# Mutating a nanobody against a Methylotenera YhcH/YjgK/YiaL family protein

Target, a YhcH/YjgK/YiaL family protein from Methylotenera: MIIDTIDNIQRYAAMHALFPHVFEYIKTTDLLALPNGKHAILNDDIFVLIQRGIGQTKAESKLECHRKYIDIQLVLNGTDEMGWNPLADCQQAIDTFNTANDVHFFEDAPLNWLATPTNKFCIFFPEDAHSGMVSEHHLHKAVFKIAVNPTNQP

Starting nanobody, numbered sequentially along the chain: QVKLEESGGGSVQAGGSLRLSCAASGHIESYTHMGWFRQVPGKEREGVARILLRKDVPWYADSVRDRFTISQDNAKNTVYLQMNSLKLEDTAIYYCTLFNLFGDGYFEENNVWGQGTQVTVSS

Predicted starting complex, target first:
Amino acid sequence: MIIDTIDNIQRYAAMHALFPHVFEYIKTTDLLALPNGKHAILNDDIFVLIQRGIGQTKAESKLECHRKYIDIQLVLNGTDEMGWNPLADCQQAIDTFNTANDVHFFEDAPLNWLATPTNKFCIFFPEDAHSGMVSEHHLHKAVFKIAVNPTNQP
Amino acid sequence: QVKLEESGGGSVQAGGSLRLSCAASGHIESYTHMGWFRQVPGKEREGVARILLRKDVPWYADSVRDRFTISQDNAKNTVYLQMNSLKLEDTAIYYCTLFNLFGDGYFEENNVWGQGTQVTVSS
């Protein structure tokens, strides 16, 4: 996993073939003006989910992982106190992986809480169990989903 | 594929009580929360109460805290909202939803919404 400020995001461009496309979209798009919900960027290979609202408590949160998509979670306003464990440290999986929703949940408590304020981001790969929308206050964030194995290459 | 069946709405005088019920059918393991949002016509939908599925971890909006109680029957995949001491401002359409309250937002399109249940509180 990565946590950094938006000004440093170009350091990570080589980590995935489609990251340069996402970083250009961030640079050229008024994310603050996007309505809540899903916005396609490059077919099913890249999209962004825009969320606004009061978050959940730490006690409500569960660690989750994804297999089809990498997350770049950028906080636009507020602070998200994201939980994180390496997936290999999770021992209490809930049921089986849900392929339709690309998710698996865990009862394991986060050993790490990553305070992610405005203009900071996290990158979570499939090996990163994470939780989010953890805030007592209003939170505005963009969640980029990037296909691990894209069908389109620039 | 996942479906919500809502019941229990209606009209009541201020100070009265109602109980809402919402049963989920299908495969719900990819969702973390079940609960209610409400909408007054012309306003944005707001969260009322939610519960972490298979755990007794409720959440309430400040406007309903101490008056509303959410509970669950895990065997039936059903949640209940006991609404006591109802006020005129509680009049709204109440939507049951099965959802994830997570920061990745990926599952917002996969939220399951009920048809909505009218609750009307009169003086």
């Amino acid at each position: 996993m990565i946590i950094d400020t938006i000004d440093n995001i170009q350091r990570y461009a080589a980590m995935h073939a489609l990251f340069p496309h996402v970083f250009e979209y961030i640079k050229t798009t008024d994310l603050l003006a996007l309505p809540n919900g899903k916005h396609a960027i490059l077919n099913d290979d890249i999209f962004v989910l825009i969320q606004r609202g009061i978050g959940q408590t730490k006690a409500e949160s569960k660690l989750e992982c994804h297999r089809k998509y990498i997350d770049i979670q950028l906080v636009l306003n507020g602070t998200d106190e994201m939980g994180w464990n390496p997936l290999a440290d999770c021992q209490q999986a809930i049921d089986t992986f849900n392929t339709a929703n690309d998710v698996h949940f865990f009862e394991d408590a986060p050993l790490n809480w990553l305070a992610t304020p405005t203009n900071k981001f996290c990158i979570f790969f499939p090996e990163d169990a994470h939780s989010g929308m953890v805030s007592e206050h209003h939170l505005h964030k963009a969640v980029f989903k990037i296909a691990v194995n894209p069908t389109n290459q620039p | 594929q996942v479906k919500l069946e809502e019941s229990g709405g209606g009209s009541v005088q201020a100070g009265g009580s109602l109980r809402l019920s919402c049963a989920a059918s299908g495969h719900i393991e990819s969702y973390t929360h079940m609960g209610w949002f409400r909408q007054v016509p012309g306003k944005e939908r707001e969260g009322v109460a939610r519960i972490l599925l298979r755990k007794d971890v409720p959440w309430y909006a400040d406007s309903v805290r101490d008056r509303f109680t959410i509970s669950q029957d895990n065997a039936k995949n059903t949640v209940y909202l006991q609404m006591n001491s109802l006020k005129l401002e509680d009049t709204a359409i109440y939507y049951c939803t099965l959802f994830n309250l997570f920061g990745d937002g990926y599952f917002e399109e996969n939220n399951v919404w009920g048809q909505g249940t009218q609750v009307t509180v009169s003086s």

Every structure and effect here comes from a computer prediction of the interface, and none was confirmed by experiment.

## Round 1: L53D

Binder L53, in CDR2, only grazed target K62. Replacing it with aspartate was computed to be unfavorable, and the variant could not be placed reliably. A nearby lysine was apparently not enough to make a negative charge useful here.

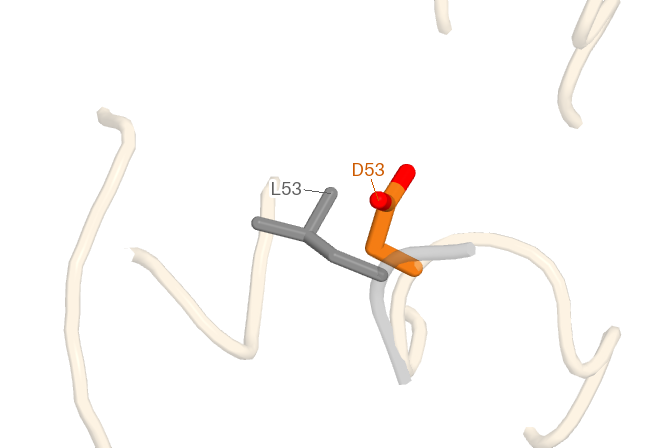
L53D, with the old side chain gray and the new one orange; target residues, blue in the close-ups, are too distant to appear here. The close-ups each come from a single predicted structure, whose polar contacts are dashed; the text goes by what most predictions agree on, which may be fewer bonds.

## Round 2: G105Q

Binder G105, in CDR3, lay at the edge of target L49. Glutamine left computed binding about level and was not kept. It brushed target L49, N101, D102 and K145, suggesting that it found room but no firm partner.

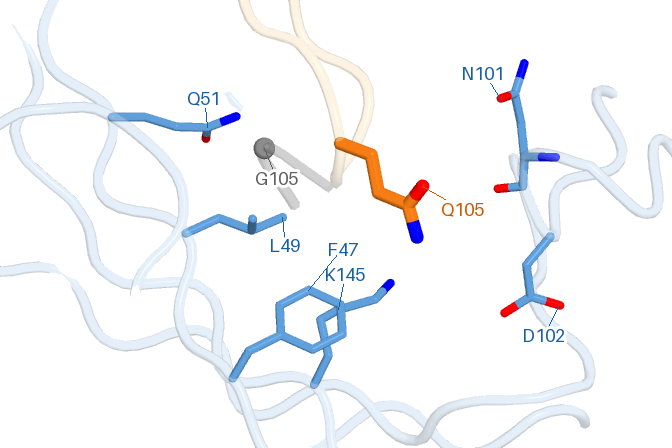
G105Q near target L49, N101, D102 and K145.

## Round 3: P58T/F107N

Binder P58, in CDR2, had no lasting target contact, while F107, in CDR3, skimmed target L49 and N101. The double mutant outperformed the starting design in silico and became the parent sequence.

The nanobody shifted, and N107 hydrogen-bonded to target N36 and the backbone of target I50. T58 made no steady contact, and binder L52 left target E60 and K62. The new polar bonds may explain the gain, but removing proline could also have relaxed the backbone, and neither mutation was tested alone.

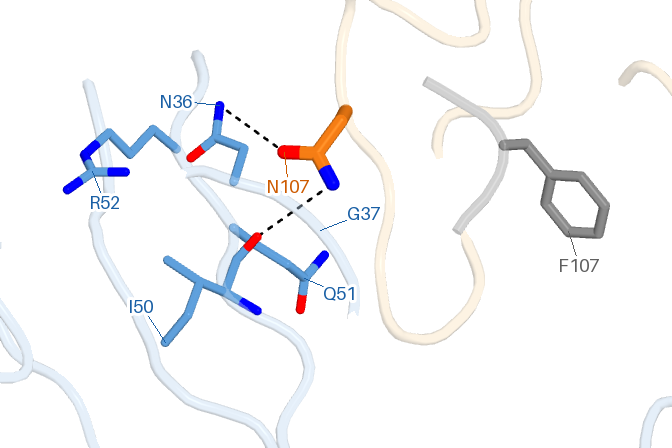
F107N near target N36, G37 and I50, with the old binder overlaid on the new pose.

## Round 4: V57Y/G103H

Binder V57, in CDR2, rested against target A59 and E60, both helical, and G103, in CDR3, lightly touched target Q51, E64 and F105. Computed binding went down, so the pair was dropped.

Y57 added a hydrogen bond to target T57, while H103 made only glancing contacts. Either larger side chain may have been awkward to accommodate, though the contacts did not show why.

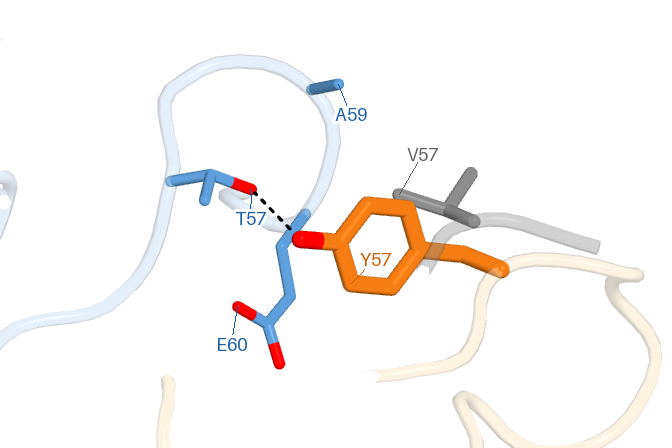
V57Y beside target T57, A59 and E60.

## Round 5: D104Q

Binder D104, in CDR3, formed a salt bridge with target K145, hydrogen-bonded to target H66 and Q73, and lay against target V143. It also sat near the target's acidic E64 and D71. Glutamine underperformed the parent sequence in silico.

No dependable binding arrangement emerged. Pairing with the lysine probably mattered more than relieving repulsion from the neighboring acids.

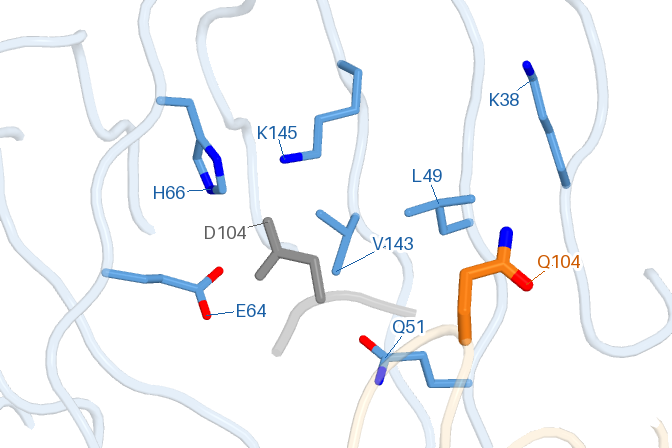
D104Q overlaid on the earlier pose, among target E64, H66, V143 and K145.

## Round 6: D104S/E109L

This round replaced the same salt-bridging aspartate along with binder E109, a CDR3 residue without a regular target partner. By the model, the variant was less likely to bind, and it was set aside.

The pose moved, S104 hydrogen-bonded to target E64, and L109 remained unengaged. Losing the bridge to target K145 would fit round 5, although E109L may have contributed.

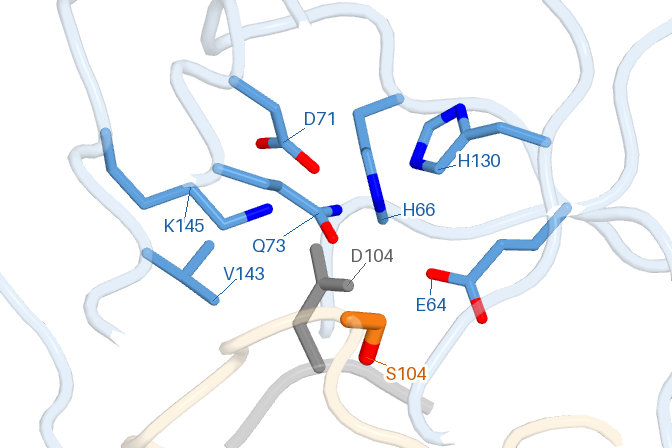
D104S among target E64, H66, D71 and K145.

## Round 7: H33K/G105Y

Binder H33, in CDR1, hydrogen-bonded to target E60, and the backbone of binder G105 bonded to target Q51. Together the mutations were computed to be neutral, leaving the parent sequence in place.

K33 formed a salt bridge with target E60 and a hydrogen bond to target Q56, while Y105 settled against target F47 and L49. Binder V57, L101 and F102 each lost packing, which may have cancelled those gains.

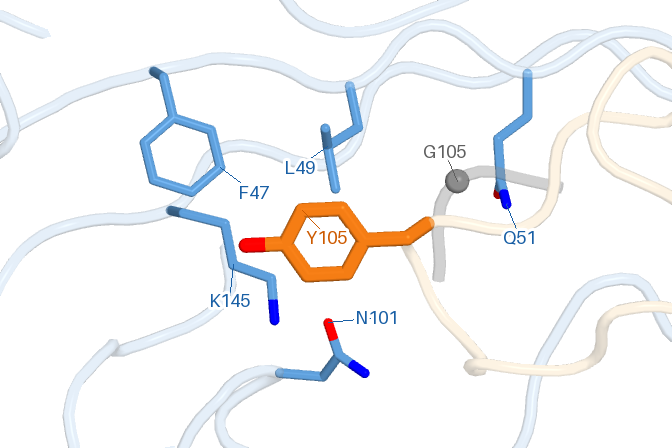
G105Y near target F47, L49 and Q51.

## Round 8: F102G

Binder F102, in CDR3, leaned on target K62 and F105. Removing its side chain was computed to be favorable, and G102 was carried forward.

Glycine itself hardly touched target Q56 and M133, but its neighbors rearranged. The backbone of binder G103 bonded to target Q51, and binder Y106 reached target G53. Binder D104 exchanged its contacts with target H66, Q73 and V143 for packing against target L49. A smaller, more flexible residue probably let the whole loop sit better.

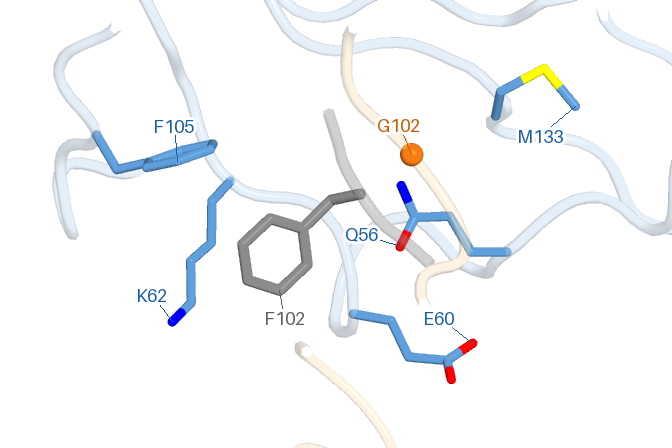
F102G with target Q56, K62, F105 and M133.

## Round 9: H33Y/G102F

Binder H33, a hydrogen-bond partner of target E60, became tyrosine, and G102, loosely beside target Q56 and M133, reverted to phenylalanine. Computed binding fell sharply, and neither was kept.

The model found no convincing placement. Undoing round 8 likely cost something, but earlier designs had docked with F102, so the bulkier Y33 may have added to the damage.

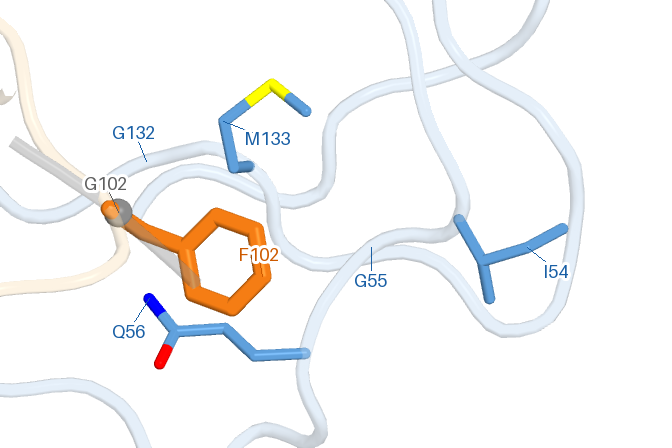
G102F near target I54, Q56 and M133.

## Round 10: T58P/D104S

Binder T58 had no persistent target contact, whereas D104 lay against target L49 and bridged to target K145. The pair underperformed the parent sequence by a wide margin in silico.

S104 bonded to target E64 and touched target H66, while binder Y106 lost its hydrogen bond to the backbone of target I54. The missing charge was again a plausible cause, though inseparable from the restored proline, which had no steady contact.

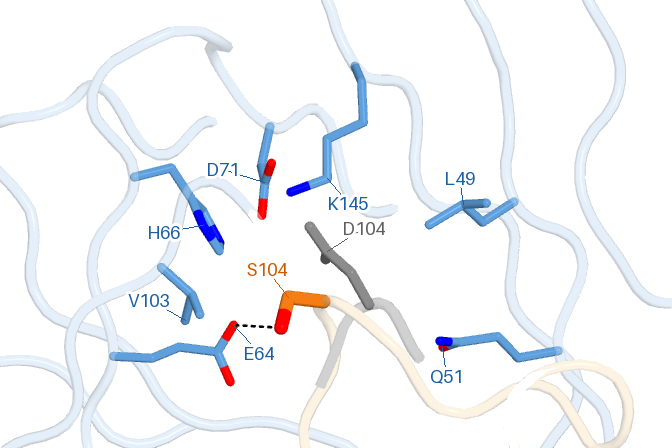
D104S with target L49, E64, H66 and K145.

## Round 11: T58P/L101V

The same reversion at unengaged binder T58 accompanied a change to L101, in CDR3, which nestled against target I54 and Q56 and made a backbone hydrogen bond to the latter. The combination was computed to be strongly unfavorable and was discarded.

V101 retained only the packing against target Q56, and binder Y106 drew away from target Q51 and G53. Valine may have been too short to reach target I54, but proline could share the blame.

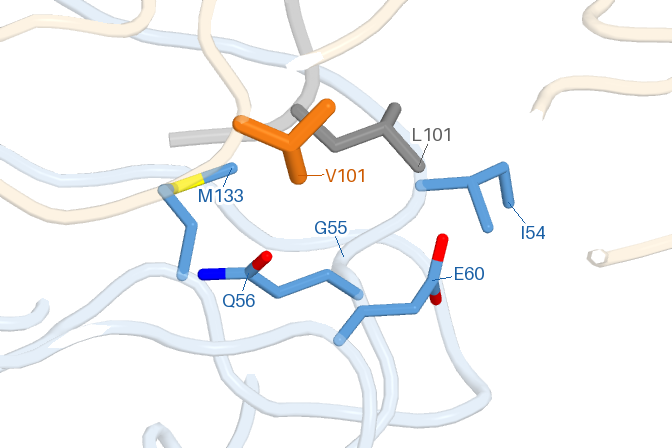
L101V beside target I54, G55 and Q56.

## Round 12: R50Y

Binder R50, in CDR2, formed a salt bridge with target E60. Tyrosine made the nanobody far less likely to bind, by the model, so arginine stayed.

The variant had no reliable docked position. Tyrosine cannot replace arginine's positive charge, suggesting that this bridge helped anchor the nanobody.

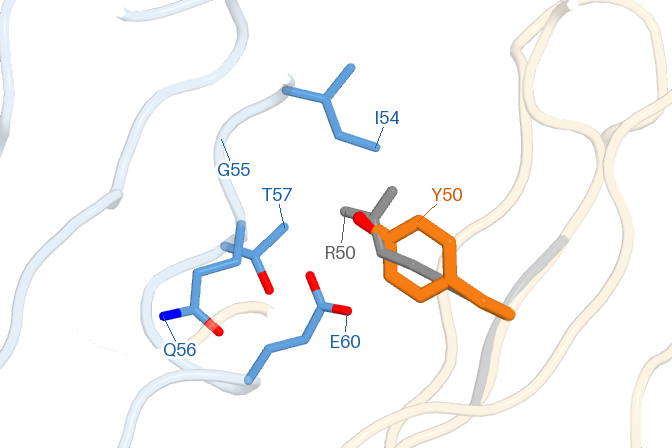
R50Y overlaid on the earlier pose, near target Q56, T57 and E60.

## Round 13: L52I

Binder L52, in CDR2, sat against target E60. Isoleucine performed about equally in silico and was not adopted. It preserved that contact while CDR3 traded some interactions for others, so the side chain's branching seemed to matter little.

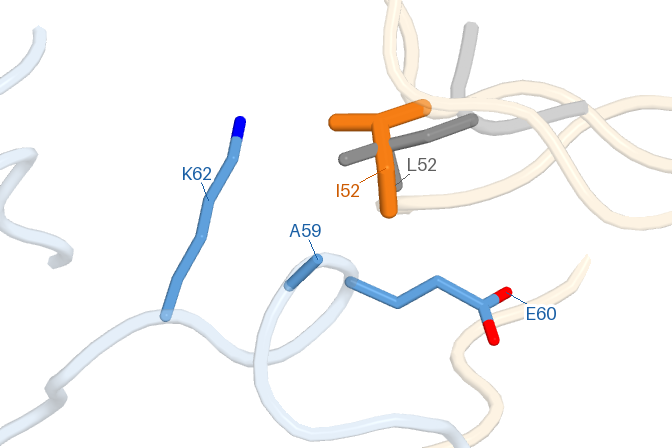
L52I next to target A59, E60 and K62.

## Round 14: N107S

By now, binder N107 only brushed target N36 and G37. Serine left computed binding essentially unchanged, and the parent sequence stood.

S107 had no consistent target partner, and contacts elsewhere were reshuffled. Whatever the asparagine contributed in round 3, it appeared dispensable in this background.

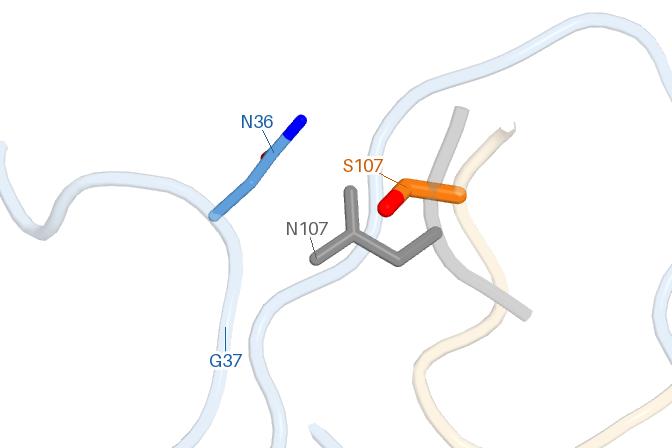
N107S near target N36 and G37.

## Round 15: V57I/N111W

Binder V57 lay against target A59 and E60, while N111, in CDR3, had no stable contact. Computed binding went up, and both mutations entered the parent sequence.

I57 kept valine's partners, and W111 came to rest on target I54. Covering that hydrophobic loop residue with an aromatic ring is a likely explanation, although a snugger fit from isoleucine cannot be excluded.

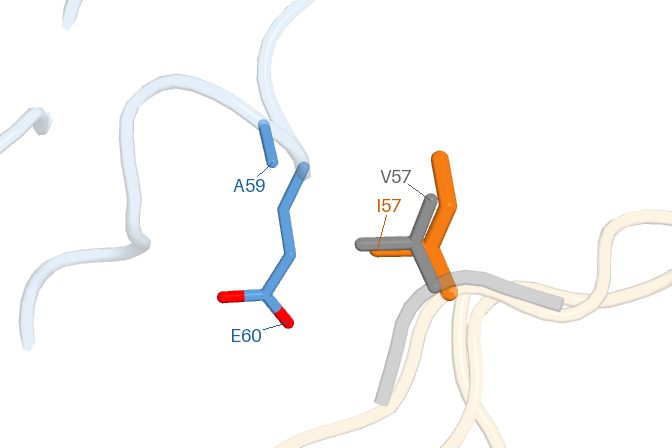
V57I beside target A59 and E60.

## Round 16: R54G

Binder R54, in CDR2, made no sustained contact with the target. The glycine variant outperformed the parent sequence in silico and replaced it.

G54 was equally unengaged, so the contacts did not explain the gain. Greater backbone freedom in CDR2 is one possibility.

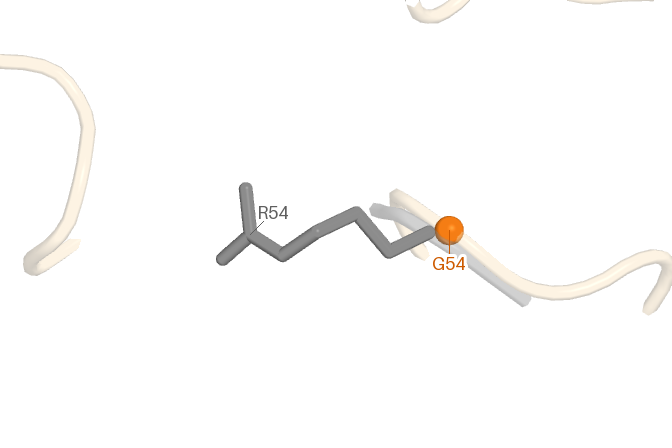
R54G, with no target residue near enough to draw.

## Round 17: L101S

Binder L101 still pressed against target I54 and Q56, with its backbone bonded to the latter. Serine was computed to be highly unfavorable, and leucine was retained.

S101 touched target Q56 but lost the backbone bond and the contact with target I54. Binder F37, in the framework, and Y106 also let go of that isoleucine. Consistent with round 11, leucine's nonpolar reach probably held this cluster together.

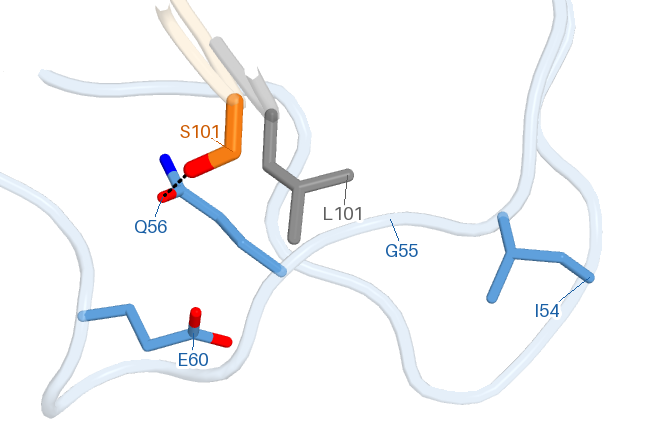
L101S beside target I54, G55 and Q56.

## Round 18: G103S

Binder G103 made a backbone hydrogen bond to target Q51. With serine there, computed binding dropped steeply, and the mutation was rejected.

S103 kept that bond and added others to target E64, Q73 and H130. However, the nanobody shifted: binder F37 and L101 left target I54, and binder D104 lost its backbone bond to target Q51. The new polar contacts apparently could not repay what was displaced.

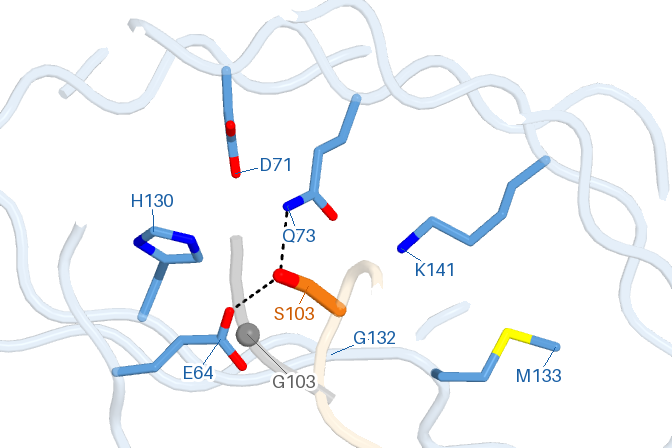
G103S near target E64, Q73 and H130, with the old binder overlaid on the new pose.

## The final design and what the target favors

The best design came from round 16 and carried R54G/V57I/P58T/F102G/F107N/N111W. It far outperformed the starting nanobody in silico, and its interface was predicted with confidence.

Final sequence: QVKLEESGGGSVQAGGSLRLSCAASGHIESYTHMGWFRQVPGKEREGVARILLGKDITWYADSVRDRFTISQDNAKNTVYLQMNSLKLEDTAIYYCTLFNLGGDGYNEENWVWGQGTQVTVSS

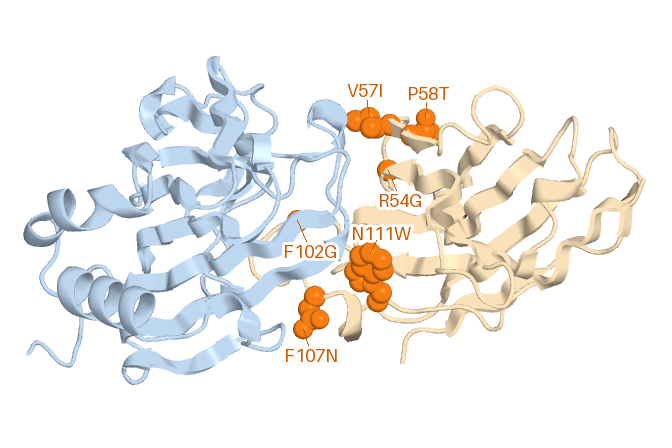
The final complex, with the target pale blue, the binder pale orange and the mutated side chains as orange spheres.

The predictions favored hydrophobic cover for target I54, supplied by binder F37, L101 and W111, with binder Y106 and E108 hydrogen-bonding to its backbone. They also favored complementary charges: binder D104 against target K145, and binder R50, supported by H33, against target E60. Binder K55 paired with target E107 but was never varied, and aliphatic binder I57 fitted against target A59 and E60.

Glycine was preferred at binder positions 102 and 103, probably because it let CDR3 lie close to target Q51, and also at binder position 54, for unclear reasons. Binder positions 52, 105 and 107 tolerated some substitution.

By the model, the changes to avoid were neutralizing binder R50 or D104, shortening L101, enlarging G102 or G103, and placing aspartate at position 53. Extra hydrogen bonds were a poor predicted trade when they came at the expense of packing around target I54.